# Antibody variants against phytepsin

An arginine at the end of a helix, flanked by hydrophobic side chains, marks this site on the saposin B-type domain of barley phytepsin. Every structure here is predicted, and every statement about binding is inferred from those predictions, with nothing measured.

Target: VVSQECKTIVSQYGQQILDLLLAETQPKKICSQVGLCTFDGTRGVSAGIRSVVDDEPVKSNGLRADPMCSACEMAVVWMQNQLAQNKTQDLILDYVNQLCNRLPSP

Starting antibody Fv: VH: EVQLVQSGAEVKKPGESLKISCKGSGYDFTDGFIGWVRQMPGKGLEWMGLIMPLIDYTEYSPSFQGQVTISADKSITTAYLQWSSLKASDTAMYYCARGGLVNGKGGDSWGQGTLVTVSS VL: DIVMTQTPLSSPVTLGQPASISCRSSQSLLNDDGKNYLSWLQQRPGQPPRLLIYEASNRASGVPDRFSGSGAGTDFTLKISRVEAEDVGVYYCMQDVGFLATFGGGTKVEIK

Here is the predicted structure of the unmutated complex.
Amino acid sequence: VVSQECKTIVSQYGQQILDLLLAETQPKKICSQVGLCTFDGTRGVSAGIRSVVDDEPVKSNGLRADPMCSACEMAVVWMQNQLAQNKTQDLILDYVNQLCNRLPSP
Amino acid sequence: EVQLVQSGAEVKKPGESLKISCKGSGYDFTDGFIGWVRQMPGKGLEWMGLIMPLIDYTEYSPSFQGQVTISADKSITTAYLQWSSLKASDTAMYYCARGGLVNGKGGDSWGQGTLVTVSS
Amino acid sequence: DIVMTQTPLSSPVTLGQPASISCRSSQSLLNDDGKNYLSWLQQRPGQPPRLLIYEASNRASGVPDRFSGSGAGTDFTLKISRVEAEDVGVYYCMQDVGFLATFGGGTKVEIK
């Protein structure tokens, strides 16, 4: 399911994320600014490493069930890395979309 | 020159923990993945899982999920493979390998291997 | 998991003669980016594996031109046009379409 969310992030939010990175928005704030993550202290900032310590009672959308936020955070890191290499915006969007294709489907 | 240098051979007893390492050099450690491969004596290659250090993303093969932990420390360009409790059946040669994220060069560089022997 | 089936299991060959190794996958290895994520590896006795061919047909740096790869989708072939003594070892196909790779069972090439 990570692949599908990743592709959605790139197609629907990719340009907005790049615009925010170019405007020097702090990368860790971008996903909350685009409305995909909540910045209220209940989510870890480390992409992909937040673990469920126990079988904690969460709404049906626990950390594992909020894949759009996670996908956005991954996309921000990839896009920032490509910008540091002076790639054009179109090349960056294509590159990250290709990475999405490598992620697990179902 | 890209190099992956693994930690030395280990002789352990069942139930002991172990963490072996794979240090990369000669390339941008955050560009690509590091995978771990098991080769049991006289047998073929088995993919255990990988890590993408840039985003700290791990993926495990189903038969190894919950059996090992893969991690990395970007500051010293090192990936790790870790067991909390070794079994005799963990006796094998373990390789690390790297590959690119968007090219088909999976396994373009390999470590020298770490022989792990688990016996009582 | 994508199952990779290699044939033959053993390929004894006369020095200087060709060898051909087949690899078949349970699912297409052609990704949406137009690339076949299939690699061929060589493992000489006592050594780690070494990349020979990537993206089904591209030779890795330093690999002699007697090695060639072909195929697409689910059916791939590694050919050694003239086997030399140094080519003895086990050859593996490997797929990494997603980041969860799998290997073929291996083909032992030896001089008869």
């Amino acid at each position: 399911v990570v692949s599908q969310e990743c592709k959605t992030i790139v197609s629907q939010y990719g340009q907005q994320i790049l615009d925010l990175l170019l405007a020097e928005t702090q990368p860790k704030k971008i996903c909350s600014q685009v409305g995909l993550c909540t910045f209220d202290g209940t989510r870890g900032v480390s992409a992909g490493i937040r673990s469920v310590v126990d079988d904690e009672p969460v709404k049906s959308n626990g950390l594992r069930a909020d894949p759009m936020c996670s996908a956005c955070e991954m996309a921000v890191v990839w896009m920032q890395n490509q910008l540091a290499q002076n790639k054009t915006q179109d090349l960056i969007l294509d590159y990250v979309n290709q990475l999405c294709n490598r992620l697990p489907s179902p | 020159e890209v190099q992956l240098v693994q930690s030395g051979a280990e002789v352990k007893k069942p139930g002991e923990s172990l963490k072996i390492s794979c240090k990369g050099s000669g390339y941008d450690f955050t560009d690509g993945f590091i995978g771990w491969v098991r080769q049991m004596p006289g047998k073929g290659l088995e993919w255990m899982g990988l890590i993408m250090p840039l985003i700290d993303y791990t993926e495990y093969s189903p038969s190894f999920q919950g059996q090992v932990t893969i991690s990395a420390d970007k500051s010293i360009t090192t990936a790790y493979l870790q067991w909390s409790s070794l079994k005799a059946s963990d006796t094998a040669m373990y390789y690390c390998a790297r590959g690119g994220l968007v090219n088909g060069k999976g396994g373009d560089s390999w470590g020298q291997g770490t022989l792990v022997t688990v016996s009582s | 998991d994508i199952v990779m089936t290699q044939t033959p299991l053993s390929s004894p060959v006369t020095l200087g003669q060709p060898a051909s190794i087949s690899c078949r996958s349970s699912q297409s290895l052609l990704n949406d980016d137009g690339k076949n994520y299939l690699s061929w590896l060589q493992q000489r006795p006592g050594q780690p594996p070494r990349l020979l061919i990537y993206e089904a047909s591209n030779r890795a740096s330093g690999v002699p031109d007697r090695f060639s790869g072909s195929g697409a989708g689910t059916d791939f072939t590694l050919k050694i046009s003239r086997v030399e003594a140094e080519d003895v070892g086990v050859y593996y196909c490997m797929q990494d379409v997603g980041f969860l790779a799998t290997f073929g069972g291996g083909t032992k090439v030896e001089i008869k």

Antibody residues carry HC (heavy chain) or LC (light chain), and unprefixed residues are the target's. Numbering is sequential along each chain, making the arginine R102.

1. What does HC I55W do in CDR-H2? Computed binding goes down. The isoleucine lies against M74, V77 and W78, a hydrophobic helical patch. Tryptophan may be too bulky there, but the mutant has no reliable pose to confirm this.

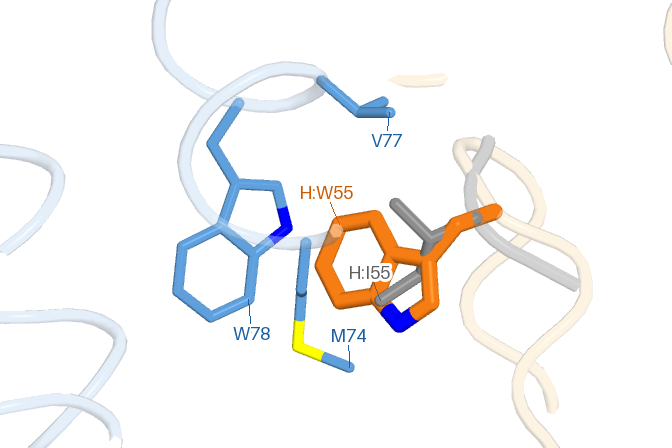
HC I55W beside M74, V77 and W78, with the old side chain gray, the new one orange and target residues blue. Throughout, dashed lines are the polar contacts of just the one model drawn; some don't hold up in repeat predictions, and the text doesn't count them.

2. How does LC D96V in CDR-L3 fare? Computed binding is about the same, and the mutation is not kept. Valine loses the salt bridge to R102 but retains the backbone hydrogen bond. New contacts elsewhere, including HC L54 against W78, may compensate.

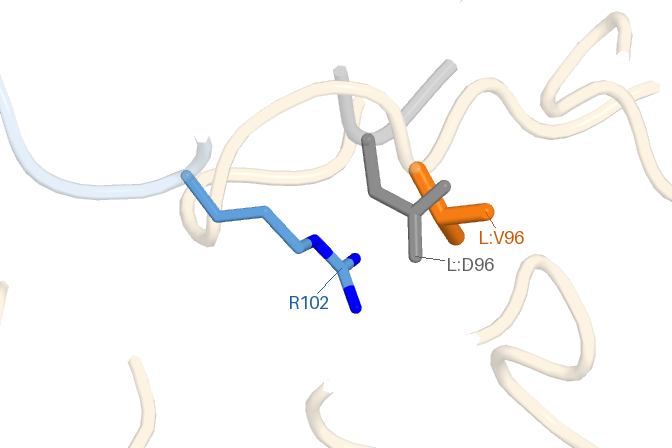
LC D96V beside R102.

3. What follows from LC G98Y in CDR-L3? The calculation favors it, making this the best design so far. Glycine only grazes R102, whereas tyrosine rests against it, and an aromatic ring suits arginine's flat, charged end. Hydrogen bonds also appear from the backbones of HC G100 and HC N103 to R102, and from LC N31 to the N101 backbone.

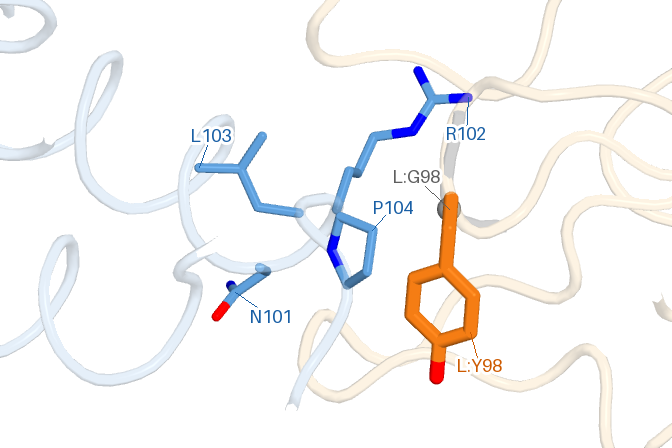
LC G98Y with N101, R102, L103 and P104.

4. What happens with HC L54N/LC V97Q, in CDR-H2 and CDR-L3? Computed binding holds level, so neither is kept. In a shifted pose, the asparagine touches V77 but leaves N81 to HC T30 and HC D31, while the glutamine's backbone bonds to R102. HC I55 loses V77 and W78, so gains and losses may cancel.

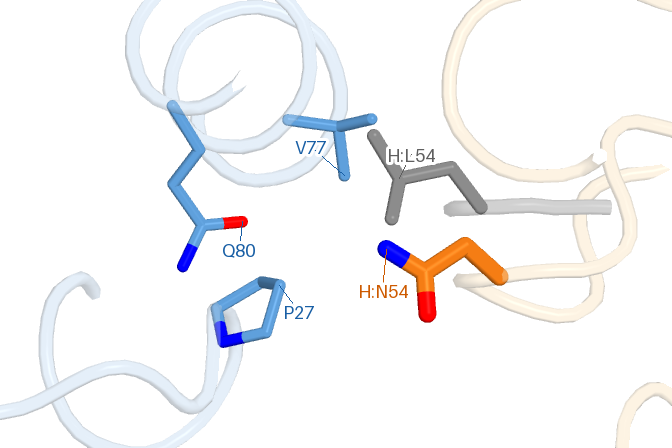
HC L54N near P27, V77 and Q80, with the old binder overlaid on the new pose.

5. How does HC I55W/N103S, spanning CDR-H2 and CDR-H3, compare? It is strongly disfavored by the calculation. Serine preserves the backbone bond to R102, but tryptophan loses M74, and both HC G100 and LC Y98 release R102. The first mutant makes tryptophan a suspect, although serine's share is unknown.

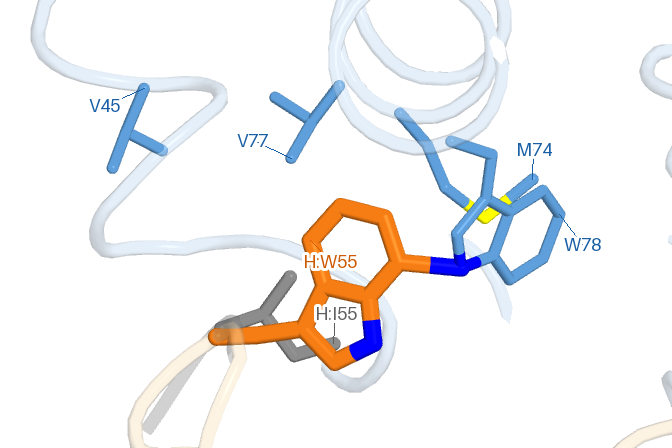
HC I55W near V45, M74, V77 and W78, with the old binder overlaid on the new pose.

6. What about HC V102W/LC V97D, in CDR-H3 and CDR-L3? Computed binding falls steeply. Beforehand, HC V102 nestles against Y95, Q98 and L99, and LC V97 just brushes R102. Crowding by tryptophan is plausible, but no dependable pose emerges and neither mutation can be singled out.

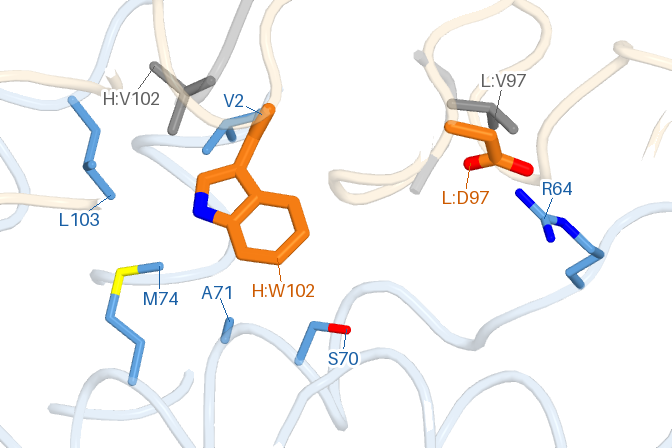
HC V102W/LC V97D near V2, R64, S70, A71, M74 and L103, with the old binder overlaid on the new pose.

7. What does HC V102H/LC F99D do in the same loops? The calculation disfavors it heavily. The valine's contacts with Y95, Q98 and L99 and the phenylalanine's with R102 give way to a different pose, with histidine bonding to D54 and the aspartate backbone to S46. Making both side chains polar probably removes packing that holds the original arrangement.

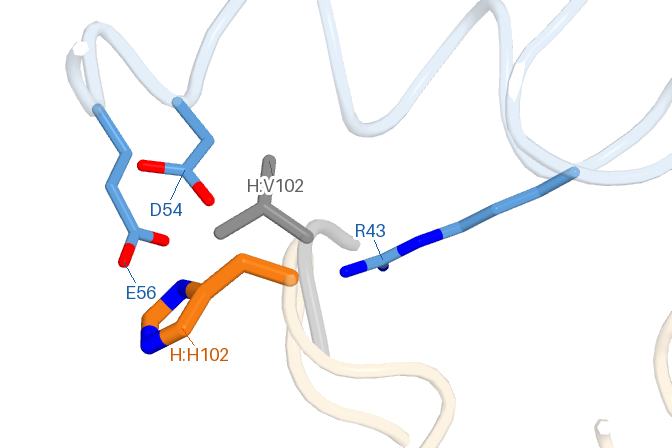
HC V102H near R43, D54 and E56, with the old binder overlaid on the new pose.

8. How does LC Y98W fare? Computed binding goes down, and tyrosine stays. Tryptophan still lies against R102, but the hydrogen bonds that arrived with tyrosine, from HC G100, HC N103 and LC N31, disappear. The larger ring seems to disturb the neighboring loops.

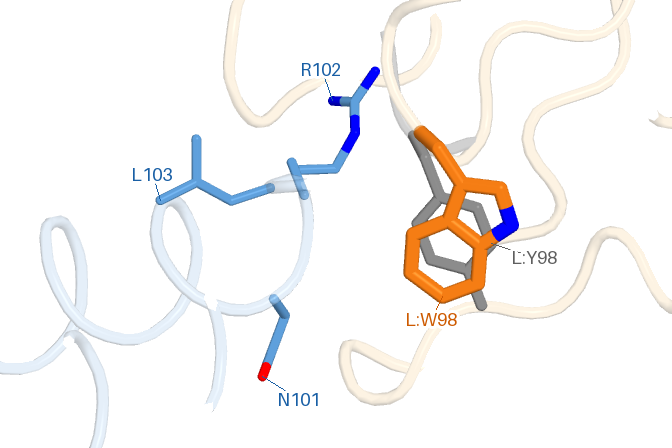
LC Y98W near N101, R102 and L103, with the old binder overlaid on the new pose.

9. What comes of HC M52I/K105E, in CDR-H2 and CDR-H3? Computed binding rises slightly, and both mutations join the best design so far. Neither position touches the target consistently before or after, so the contacts do not explain the gain.

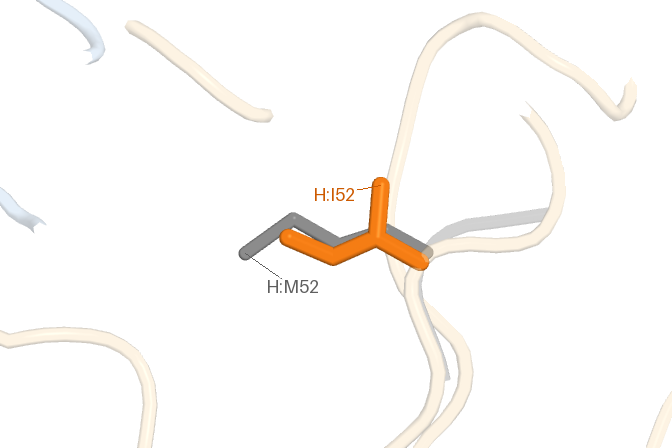
HC M52I, with no target residue near enough to draw.

10. What is the effect of HC V102G/LC D32S, in CDR-H3 and CDR-L1? This mutant is disfavored by the calculation. The antibody sits differently, and glycine gives up the valine's hold on Y95, Q98 and L99. Serine hydrogen-bonds to Q98 and N101, where aspartate only skimmed K7 and N101, but this apparently cannot replace the lost packing.

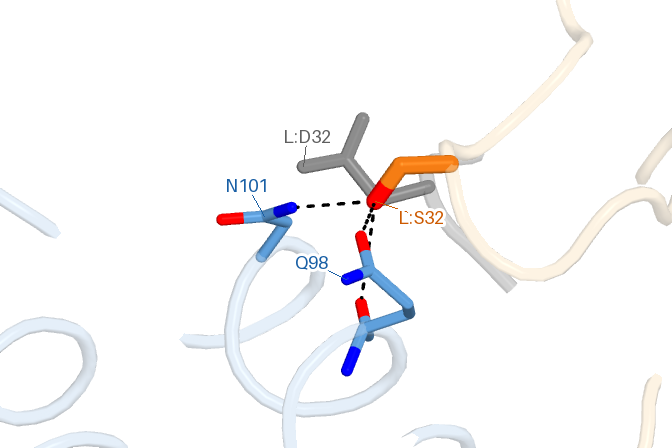
LC D32S near Q98 and N101, with the old binder overlaid on the new pose.

11. How does HC I55W/T58W in CDR-H2 compare? Computed binding drops sharply. HC W55 reaches I49 and L99 but loses V77, and HC W58 engages K59, where threonine had no lasting contact. Meanwhile HC L54 leaves W78 and LC Y98 leaves R102, suggesting that the added contacts cost more useful ones.

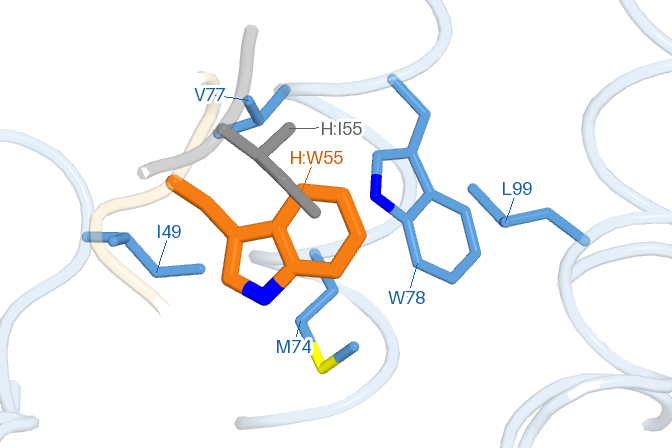
HC I55W with I49, M74, V77, W78 and L99.

12. What does LC V97I change in CDR-L3? The calculation shows no clear preference, so valine remains. Both residues bond to R102 through the backbone, which may explain why this side chain matters little.

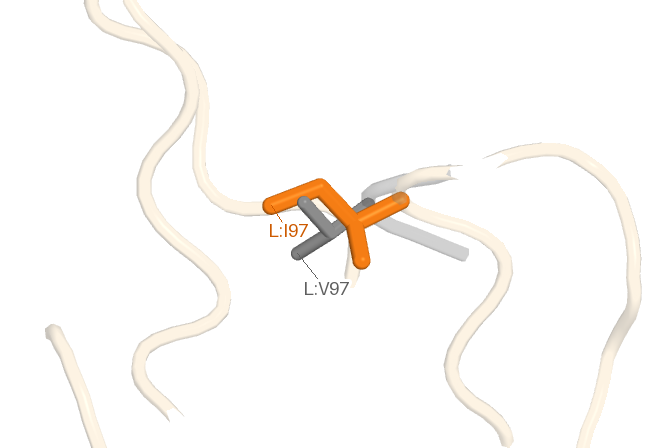
LC V97I, with no target residue near enough to draw.

13. What does HC I55W alone do to the best design so far? Computed binding goes down by a large margin. Tryptophan keeps M74 and W78 but loses V77, and new LC contacts with N101, L103 and P104 do not rescue it. Every mutant carrying this tryptophan is disfavored, which suggests that the patch fits a compact, branched side chain better than a broad ring.

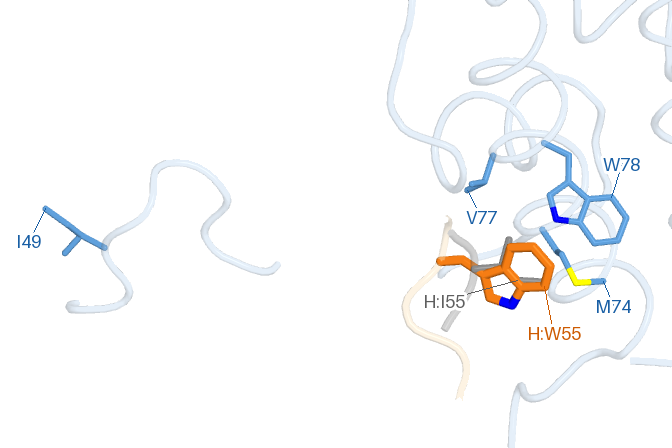
HC I55W with I49, M74, V77 and W78.

14. What happens with HC G99R in CDR-H3? Computed binding goes up, and the mutation is carried forward. Glycine had no stable contact, while arginine sits close to R102, a pairing of like charges that does not itself explain the gain. The pose shifts, however, bringing HC Y57 onto L103, HC E59 onto P104 and HC N103 against R102. These may outweigh the lost packing of HC L54 on W78, HC V102 on L99 and LC Y37 on R102.

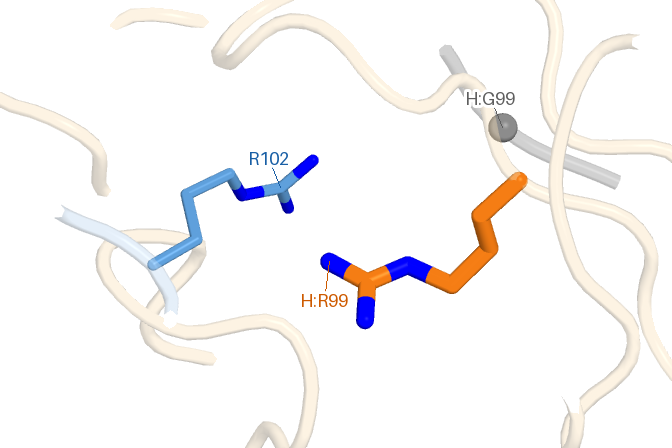
HC G99R beside R102.

15. How does HC T58N in CDR-H2 fare? Computed binding hardly moves, and threonine is retained. Unlike threonine, asparagine hydrogen-bonds to S51 and leans on S51 and V53. LC F99 loses L99, however, perhaps offsetting any benefit.

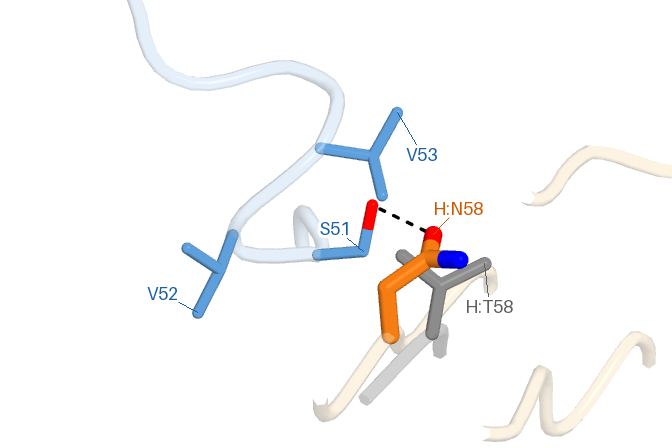
HC T58N with S51, V52 and V53.

16. What follows from LC F99Y in CDR-L3? It is roughly neutral in the calculation and is not kept. Tyrosine preserves the packing on R102 and L103 and the backbone bond to R102. It trades packing on L99 for a hydrogen bond to that residue's backbone, apparently an even exchange.

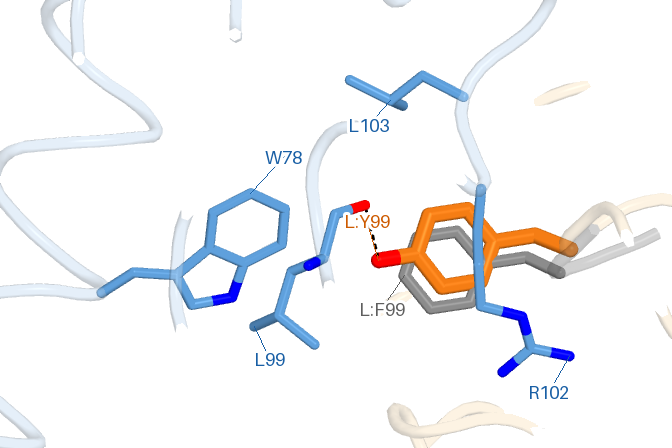
LC F99Y with W78, L99, R102 and L103.

The best design overall combines HC M52I/G99R/K105E with LC G98Y. The calculation strongly favors it over the start, and its interface is predicted with confidence.

Final design: VH: EVQLVQSGAEVKKPGESLKISCKGSGYDFTDGFIGWVRQMPGKGLEWMGLIIPLIDYTEYSPSFQGQVTISADKSITTAYLQWSSLKASDTAMYYCARRGLVNGEGGDSWGQGTLVTVSS VL: DIVMTQTPLSSPVTLGQPASISCRSSQSLLNDDGKNYLSWLQQRPGQPPRLLIYEASNRASGVPDRFSGSGAGTDFTLKISRVEAEDVGVYYCMQDVYFLATFGGGTKVEIK

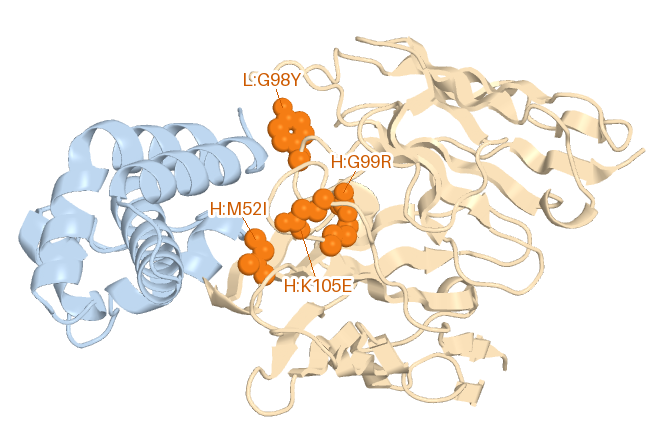
The whole final complex, with the target pale blue, the binder pale orange and side chains that differ from the start as orange spheres.

The predictions favor a binder that surrounds R102. That means tyrosine at LC 98, phenylalanine or tyrosine at LC 99, and backbone hydrogen bonds from HC G100 and HC L101. Arginine is favored over glycine at HC 99, possibly through its effect on the pose. LC D96 adds a salt bridge, though replacing it in the starting design makes little difference.

On the hydrophobic surface, the predictions favor aliphatic side chains: HC I55 against M74, V77 and W78, and HC V102 against Y95, supported by HC L54 on V77 and N81 and HC L101 on L99. They argue against tryptophan at HC 55 or LC 98. Replacing HC V102 also looks risky, although it is only tested alongside other mutations. Extra contacts from HC 58 bring no computed advantage.